Fitting a nanobody to a dinitrogenase iron-molybdenum cofactor protein

A surface that mixes nonpolar side chains, charged groups and exposed backbone poses a chemical problem: a binder has to cover the greasy parts without stranding the polar ones away from water. The site considered here, on a dinitrogenase iron-molybdenum cofactor protein from Eubacteriales, is such a surface, built from the end of a helix and nearby strands and loops. All structures below are computer models, and every effect on binding is predicted from them, not measured.

Target sequence: MKVAVPSEGSNICTHFGHCESFTIAEVEDGKVLNKKVLDAPPHEPGLLPRLLAGEGVNVVIAGGMGSRAQDLFAQQNIKVISGASGPIDDALVAFIKGILKTGPNVCDH

Starting nanobody: EVQLVESGGGVVQPGGSLRLSCVASRIISNLELMAWYRQTPGNQRDWLATILFGDITIYADSVKGRFTVSRDNAKNTVYLQMNSLRPEDTALYYCRDGINQYWGQGTLVTVSS

Here is the predicted structure of the unmutated complex.
Amino acid sequence: MKVAVPSEGSNICTHFGHCESFTIAEVEDGKVLNKKVLDAPPHEPGLLPRLLAGEGVNVVIAGGMGSRAQDLFAQQNIKVISGASGPIDDALVAFIKGILKTGPNVCDH
Amino acid sequence: EVQLVESGGGVVQPGGSLRLSCVASRIISNLELMAWYRQTPGNQRDWLATILFGDITIYADSVKGRFTVSRDNAKNTVYLQMNSLRPEDTALYYCRDGINQYWGQGTLVTVSS
Repeated sequence: MKVAVPSEGSNICTHFGHCESFTIAEVEDGKVLNKKVLDAPPHEPGLLPRLLAGEGVNVVIAGGMGSRAQDLFAQQNIKVISGASGPIDDALVAFIKGILKTGPNVCDH
Repeated sequence: EVQLVESGGGVVQPGGSLRLSCVASRIISNLELMAWYRQTPGNQRDWLATILFGDITIYADSVKGRFTVSRDNAKNTVYLQMNSLRPEDTALYYCRDGINQYWGQGTLVTVSS
């Protein structure tokens, strides 16, 4: 399977809409086999979800993401896990093992 | 209150099979990310397998080919089918909800002659 992570260097980007790049990791047998980094595309509704779907991405691990963006990913059958932070490699391993710690996602009321 | 309940542990001979169940409360879990772990006395819990939405499965090298994780959404239950059991598989087995961050209480598996 493939996991995408909005990125700032080697860390999870805290603000989905301002990320420089996306790391796409291929996961098999509990291991990260391959990673590649893609520059963030132009900000256009639905573009990133369609691009990631075309890459075969199944899951996005993000810091913060609004409900509209999550809906657009869902339309592409991409699961979003939000509220993650810290190093990408640590988050990928924790995600695979079902122990990824997540904080409050987005809802500022 | 108990959110995840494992069952199906027991005593089995080497080479035998067991199927573990983890029943989740529908109030707290829809099984989007579920994992199995095991623990022997004096050691940390070891990750065994994960099942994601869309029935994507991932296994630790130590159990790949012998253990199979599956789920039944109608029963809100995750299973661990364990085949070709060895004495070193003797442990307390836990299920984990990785989204809602719950552990079960564990079910004991003993593999001995």

Residues are numbered sequentially along each chain, not by an antibody scheme. Each design is made from the best one so far, called the reference, and compared with it. The starting nanobody is the first reference.

The first design carries R96D in CDR3, where the arginine hydrogen-bonds to the backbone of target G98. Predicted binding is far weaker, and the mutation is dropped. The variant cannot be placed reliably on the target. Aspartate is shorter, oppositely charged and unable to donate a hydrogen bond, so it probably cannot take over the arginine's role.

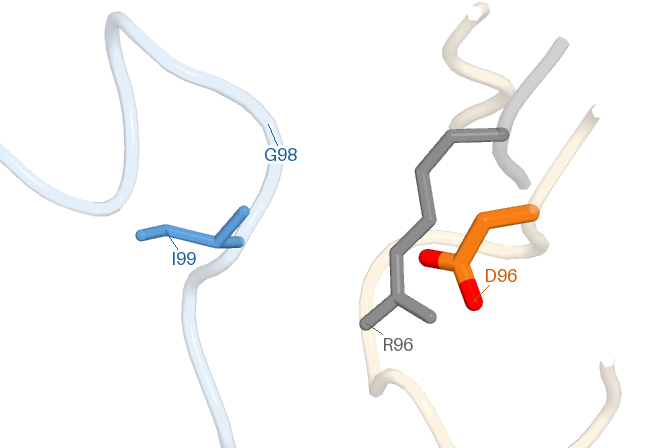
R96D is shown near target G98 and I99, with the old side chain in gray, the new one in orange and target residues in blue. Here and below, any dashes link polar atoms that lie close in one sampled model; the discussion ignores those that don't recur across predictions.

Next comes I58E in CDR2, replacing an isoleucine that rests against target M1, D29 and I96. Computed binding goes up, and this design becomes the reference. The glutamate touches target E28 and I96 and hydrogen-bonds to the backbone of D29, while binder T50 gains packing against I96. The new bond plausibly outweighs the cost of bringing a negative charge close to that of D29.

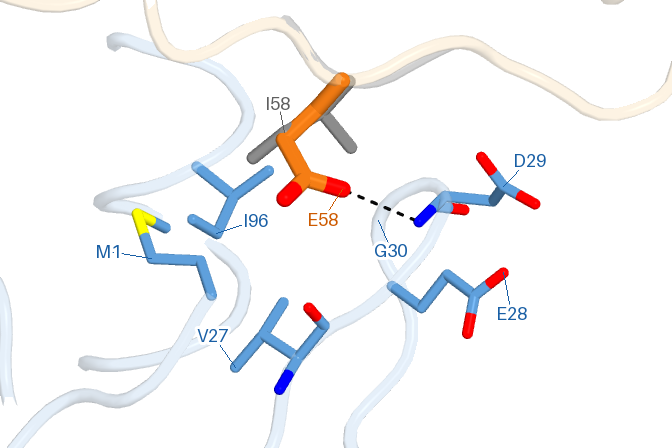
I58E is shown with target M1, V27 to G30, and I96.

E32K/I99L alters two loops. In CDR1, E32 forms a salt bridge with target K79, and in CDR3, I99 only grazes target I81. The result is expected to be a much weaker binder and is set aside. No dependable bound arrangement emerges. Repulsion between the new lysine and K79 is a reasonable suspect, but the two mutations cannot be judged separately.

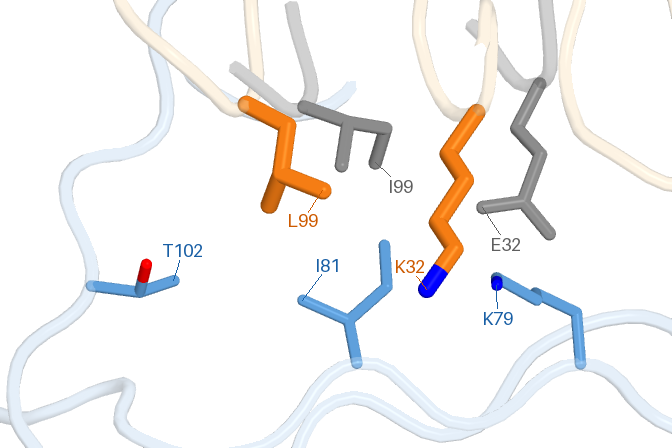
E32K/I99L is shown with target K79, I81 and T102.

L33F enlarges a CDR1 leucine that lies against F95 in the target's helix. Predicted binding is weaker, so leucine stays. The phenylalanine touches target F95 and G98, and binder F53 reaches target N58, while binder T50 loses its packing on I96. These contacts do not clearly explain the decline.

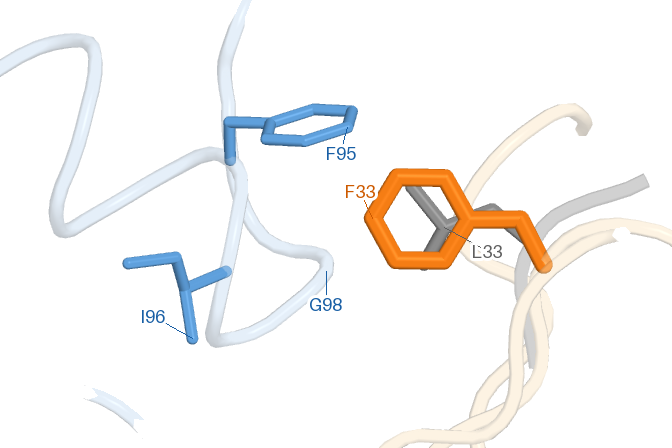
L33F is shown beside target F95, I96 and G98.

In CDR2, F53 leans on the target strand residues V59 and K79. With F53H, computed binding goes down, and the reference is kept. Histidine finds no lasting partner, and binder T50 and E58 both stop packing against target I96. The smaller, more polar ring may be a poor match for valine and the hydrocarbon stem of lysine.

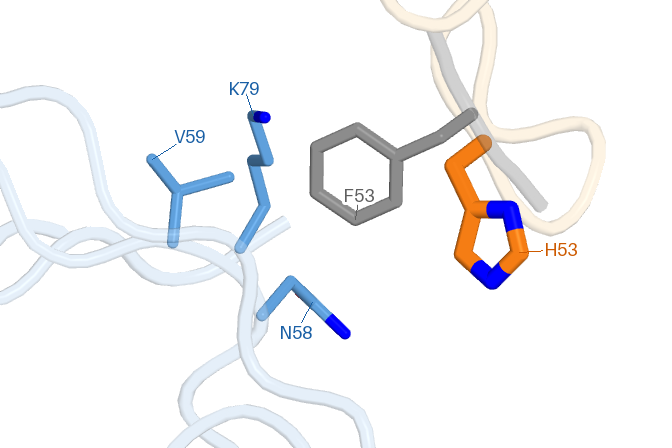
F53H is shown with target N58, V59 and K79.

E32G removes the binder side chain that pairs with target K79. This design is expected to bind more weakly and is not kept. Glycine makes no steady contact, and although binder L33 now reaches target G98, T50 loses its packing on I96. The missing salt bridge is the likely cause, perhaps together with a floppier loop.

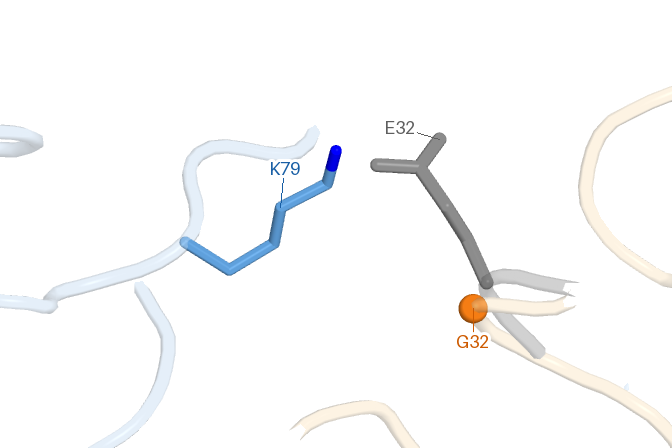
E32G is shown opposite target K79.

L52F puts an aromatic ring in place of a CDR2 leucine that touches target M1 and F95. Predicted binding is stronger, making I58E/L52F the reference. The phenylalanine keeps both partners and adds I96. Binder T50 and E58 give up their packing on that residue, and binder I56 leaves target N58. A broad ring seems to cover this nonpolar patch well enough to offset those losses.

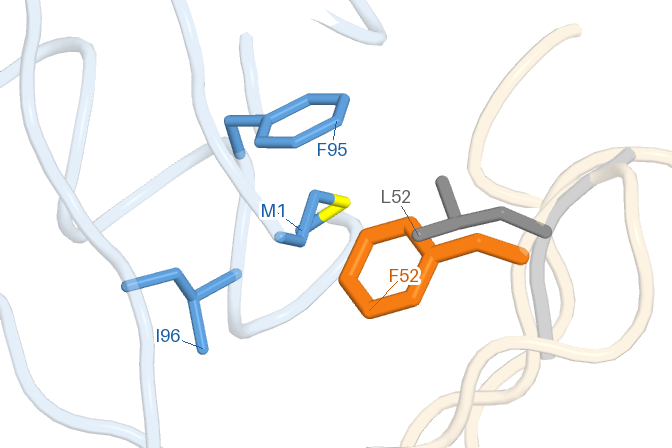
L52F is shown with target M1, F95 and I96.

F53L exchanges the binder ring lying on target V59 and K79 for a branched aliphatic side chain. Computed binding falls, and phenylalanine is retained. Like histidine, leucine has no consistent contact with the target, which suggests that being nonpolar is not sufficient here and that shape also matters.

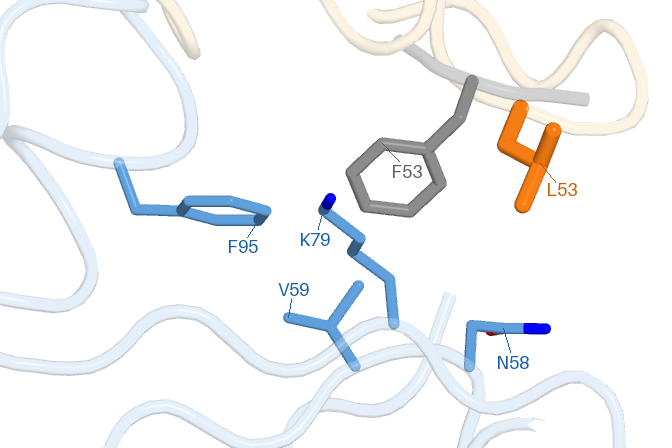
F53L is shown with target N58, V59, K79 and F95.

The CDR2 threonine replaced in T50Y hydrogen-bonds to the backbone of target I96. Predicted binding is much weaker, and the mutation is discarded. The modelled complex is too uncertain to supply new contacts. Tyrosine also has a hydroxyl, but carries it at the far end of a bulky ring, so it probably misses the bond and crowds the helix end.

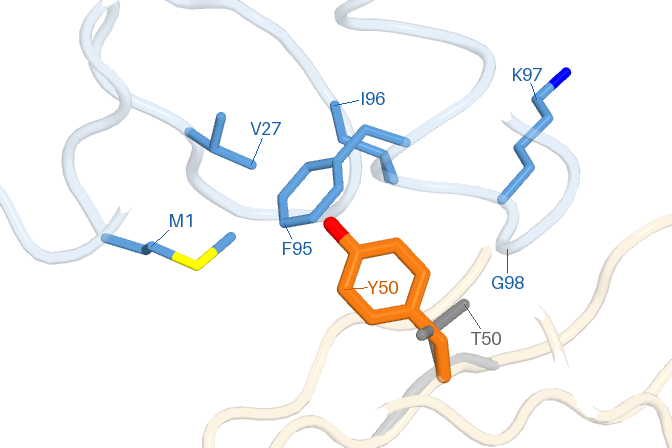
T50Y is laid onto the reference's pose, with target M1, V27 and F95 to G98.

F53P puts proline at the binder position that contacts target V59 and K79. Computed binding is essentially unchanged, and the reference keeps F53. Proline still touches K79, which neither histidine nor leucine manages. That contact, or a stiffer loop, may compensate for the missing aromatic ring.

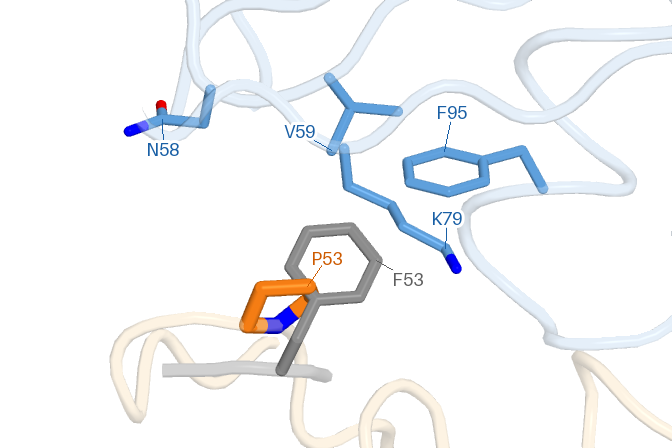
F53P is shown with target N58, V59, K79 and F95.

F52N substitutes a small amide for the binder ring covering target M1, F95 and I96. Computed binding drops sharply, so F52 remains. There is no trustworthy placement of the variant to inspect, but a short polar side chain would presumably leave the patch uncovered and find few hydrogen-bond partners there.

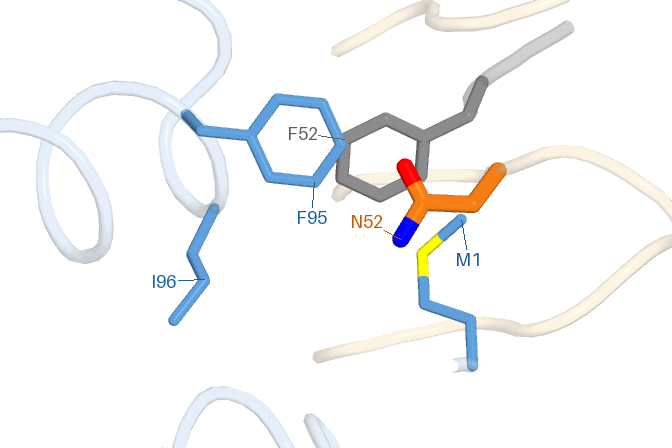
F52N is shown with target M1, F95 and I96.

E32D/I56H shortens the CDR1 acid that lies along target K79 and pairs with its charge, and replaces a CDR2 isoleucine touching target M1. The design is expected to be a stronger binder, and both mutations join I58E/L52F in the reference. D32 preserves the salt bridge without the packing, and H56 still touches M1. With the partners unchanged, the contacts do not explain the gain, and neither mutation can be credited alone.

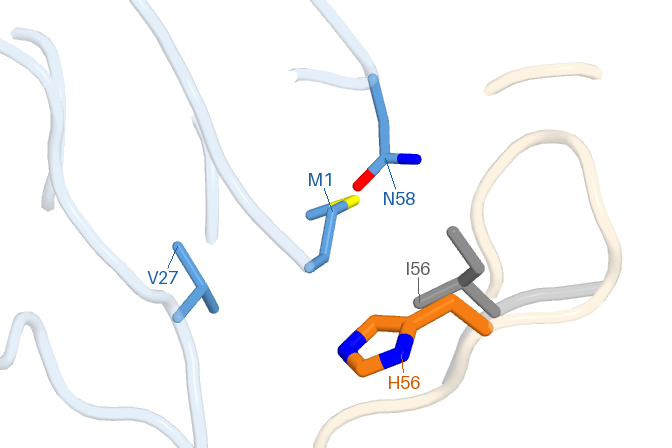
I56H is shown with target M1, V27 and N58.

F52P/E58F changes two CDR2 residues. F52 covers target M1, F95 and I96, while E58 now sits against target V27, E28 and G30 and hydrogen-bonds to the backbone of D29 and G30. Predicted binding weakens, and neither mutation is kept. P52 touches only M1, whereas F58 reaches M1, V27, F95 and I96, and several neighboring contacts shift. The new ring appears to take over the nonpolar patch, but the backbone bonds from position 58 are gone, which may account for part of the loss.

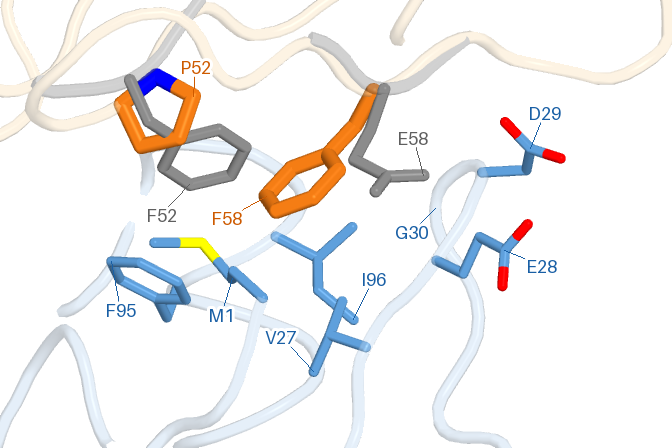
F52P/E58F is shown with target M1, V27 to G30, F95 and I96.

L33F is now made in the current reference, where the binder's leucine still rests on target F95. Computed binding goes down again, leaving L33 in place. The ring adds target G98 and no contact is lost elsewhere, so the contacts offer no explanation. Touching more of the target does not guarantee a better prediction.

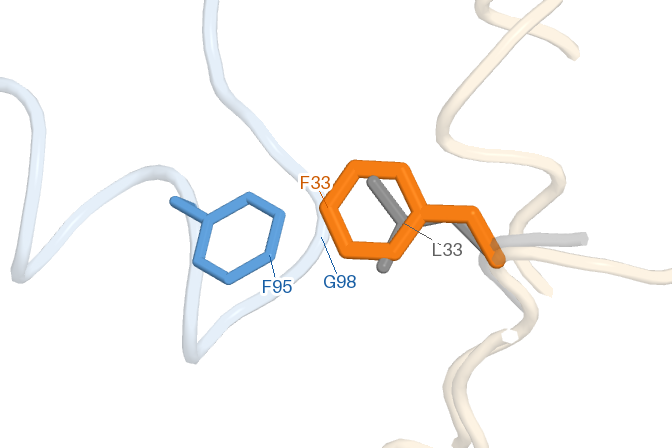
L33F is shown with target F95 and G98.

In F53I/R96K, the outgoing phenylalanine spans target M1, N58, V59 and K79, and the arginine bonds to the backbone of target G98. A weaker binder is expected, and the reference stands. Lysine keeps the backbone bond, isoleucine touches only K79, and binder Q101 trades a hydrogen bond to target T102 for one to the backbone of L100. Reduced packing at position 53 could contribute, but proline is tolerated with the same lone partner, so R96K may also be responsible.

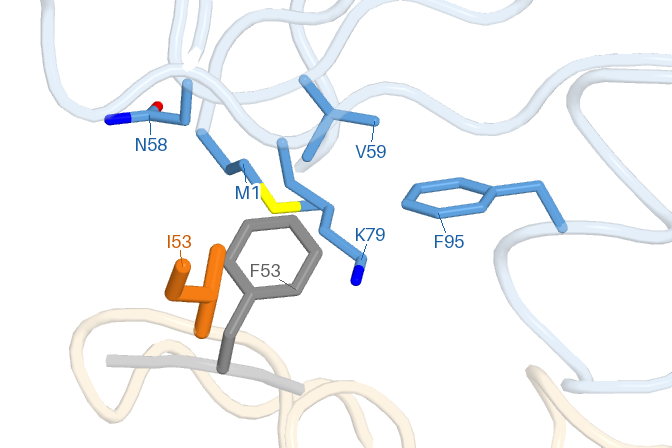
F53I is shown with target M1, N58, V59, K79 and F95.

F52Y/F53N adds a hydroxyl to the binder ring on target M1, F95 and I96, and puts an amide in place of the ring on M1, N58, V59 and K79. Predicted binding is far weaker, and the pair is rejected. The variant settles into no convincing complex. Burying polar groups against largely nonpolar surface is a plausible cost, though each mutation's share is unknown.

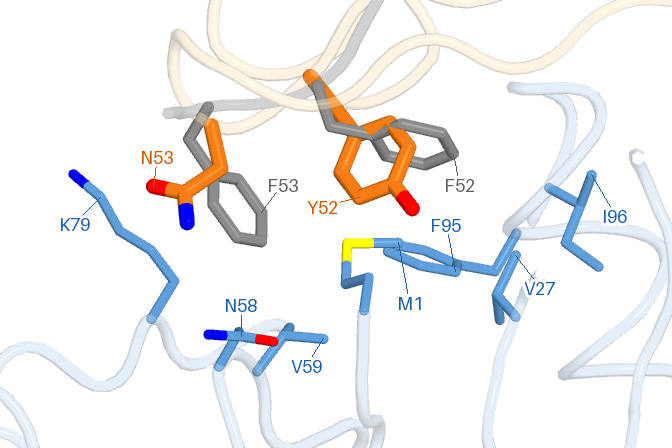
F52Y/F53N is laid onto the reference's pose, with target M1, V27, N58, V59, K79, F95 and I96.

The best design overall is E32D/L52F/I56H/I58E. Its predicted binding is far stronger than that of the starting nanobody, and its interface is modelled with confidence.

Final nanobody: EVQLVESGGGVVQPGGSLRLSCVASRIISNLDLMAWYRQTPGNQRDWLATIFFGDHTEYADSVKGRFTVSRDNAKNTVYLQMNSLRPEDTALYYCRDGINQYWGQGTLVTVSS

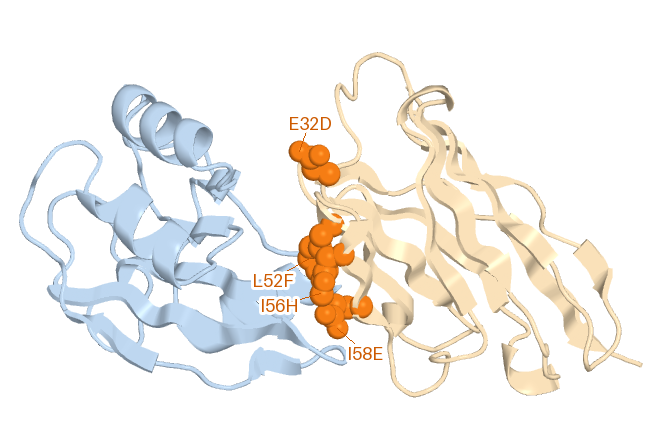
The whole final complex shows the target in pale blue and the binder in pale orange, with side chains that differ from the start as orange spheres.

The predictions favor a binder that covers the target's M1, F95 and I96 patch with phenylalanine at position 52, flanked by leucine at 33. At binder position 53, phenylalanine extends the packing to target V59 and K79, and proline does about as well in the one background tested. Histidine at 56, against target M1, is favored together with aspartate at 32.

Around this core, the predictions favor polar groups with specific partners: an acid at binder position 32 for target K79, glutamate at 58 for the backbone of D29 and G30, threonine at 50 for the backbone of I96, and arginine at 96 for the backbone of G98. The binder's framework also takes part in the model, with Y37 and W47 at the helix end, K64 paired with target D29 and W103 on target I99, although no mutation tests these. The changes to avoid, by the same predictions, are large rings at 33 or 50, a small polar residue at 52, histidine or leucine at 53, an acid at 96, and loss of the negative charge at 32.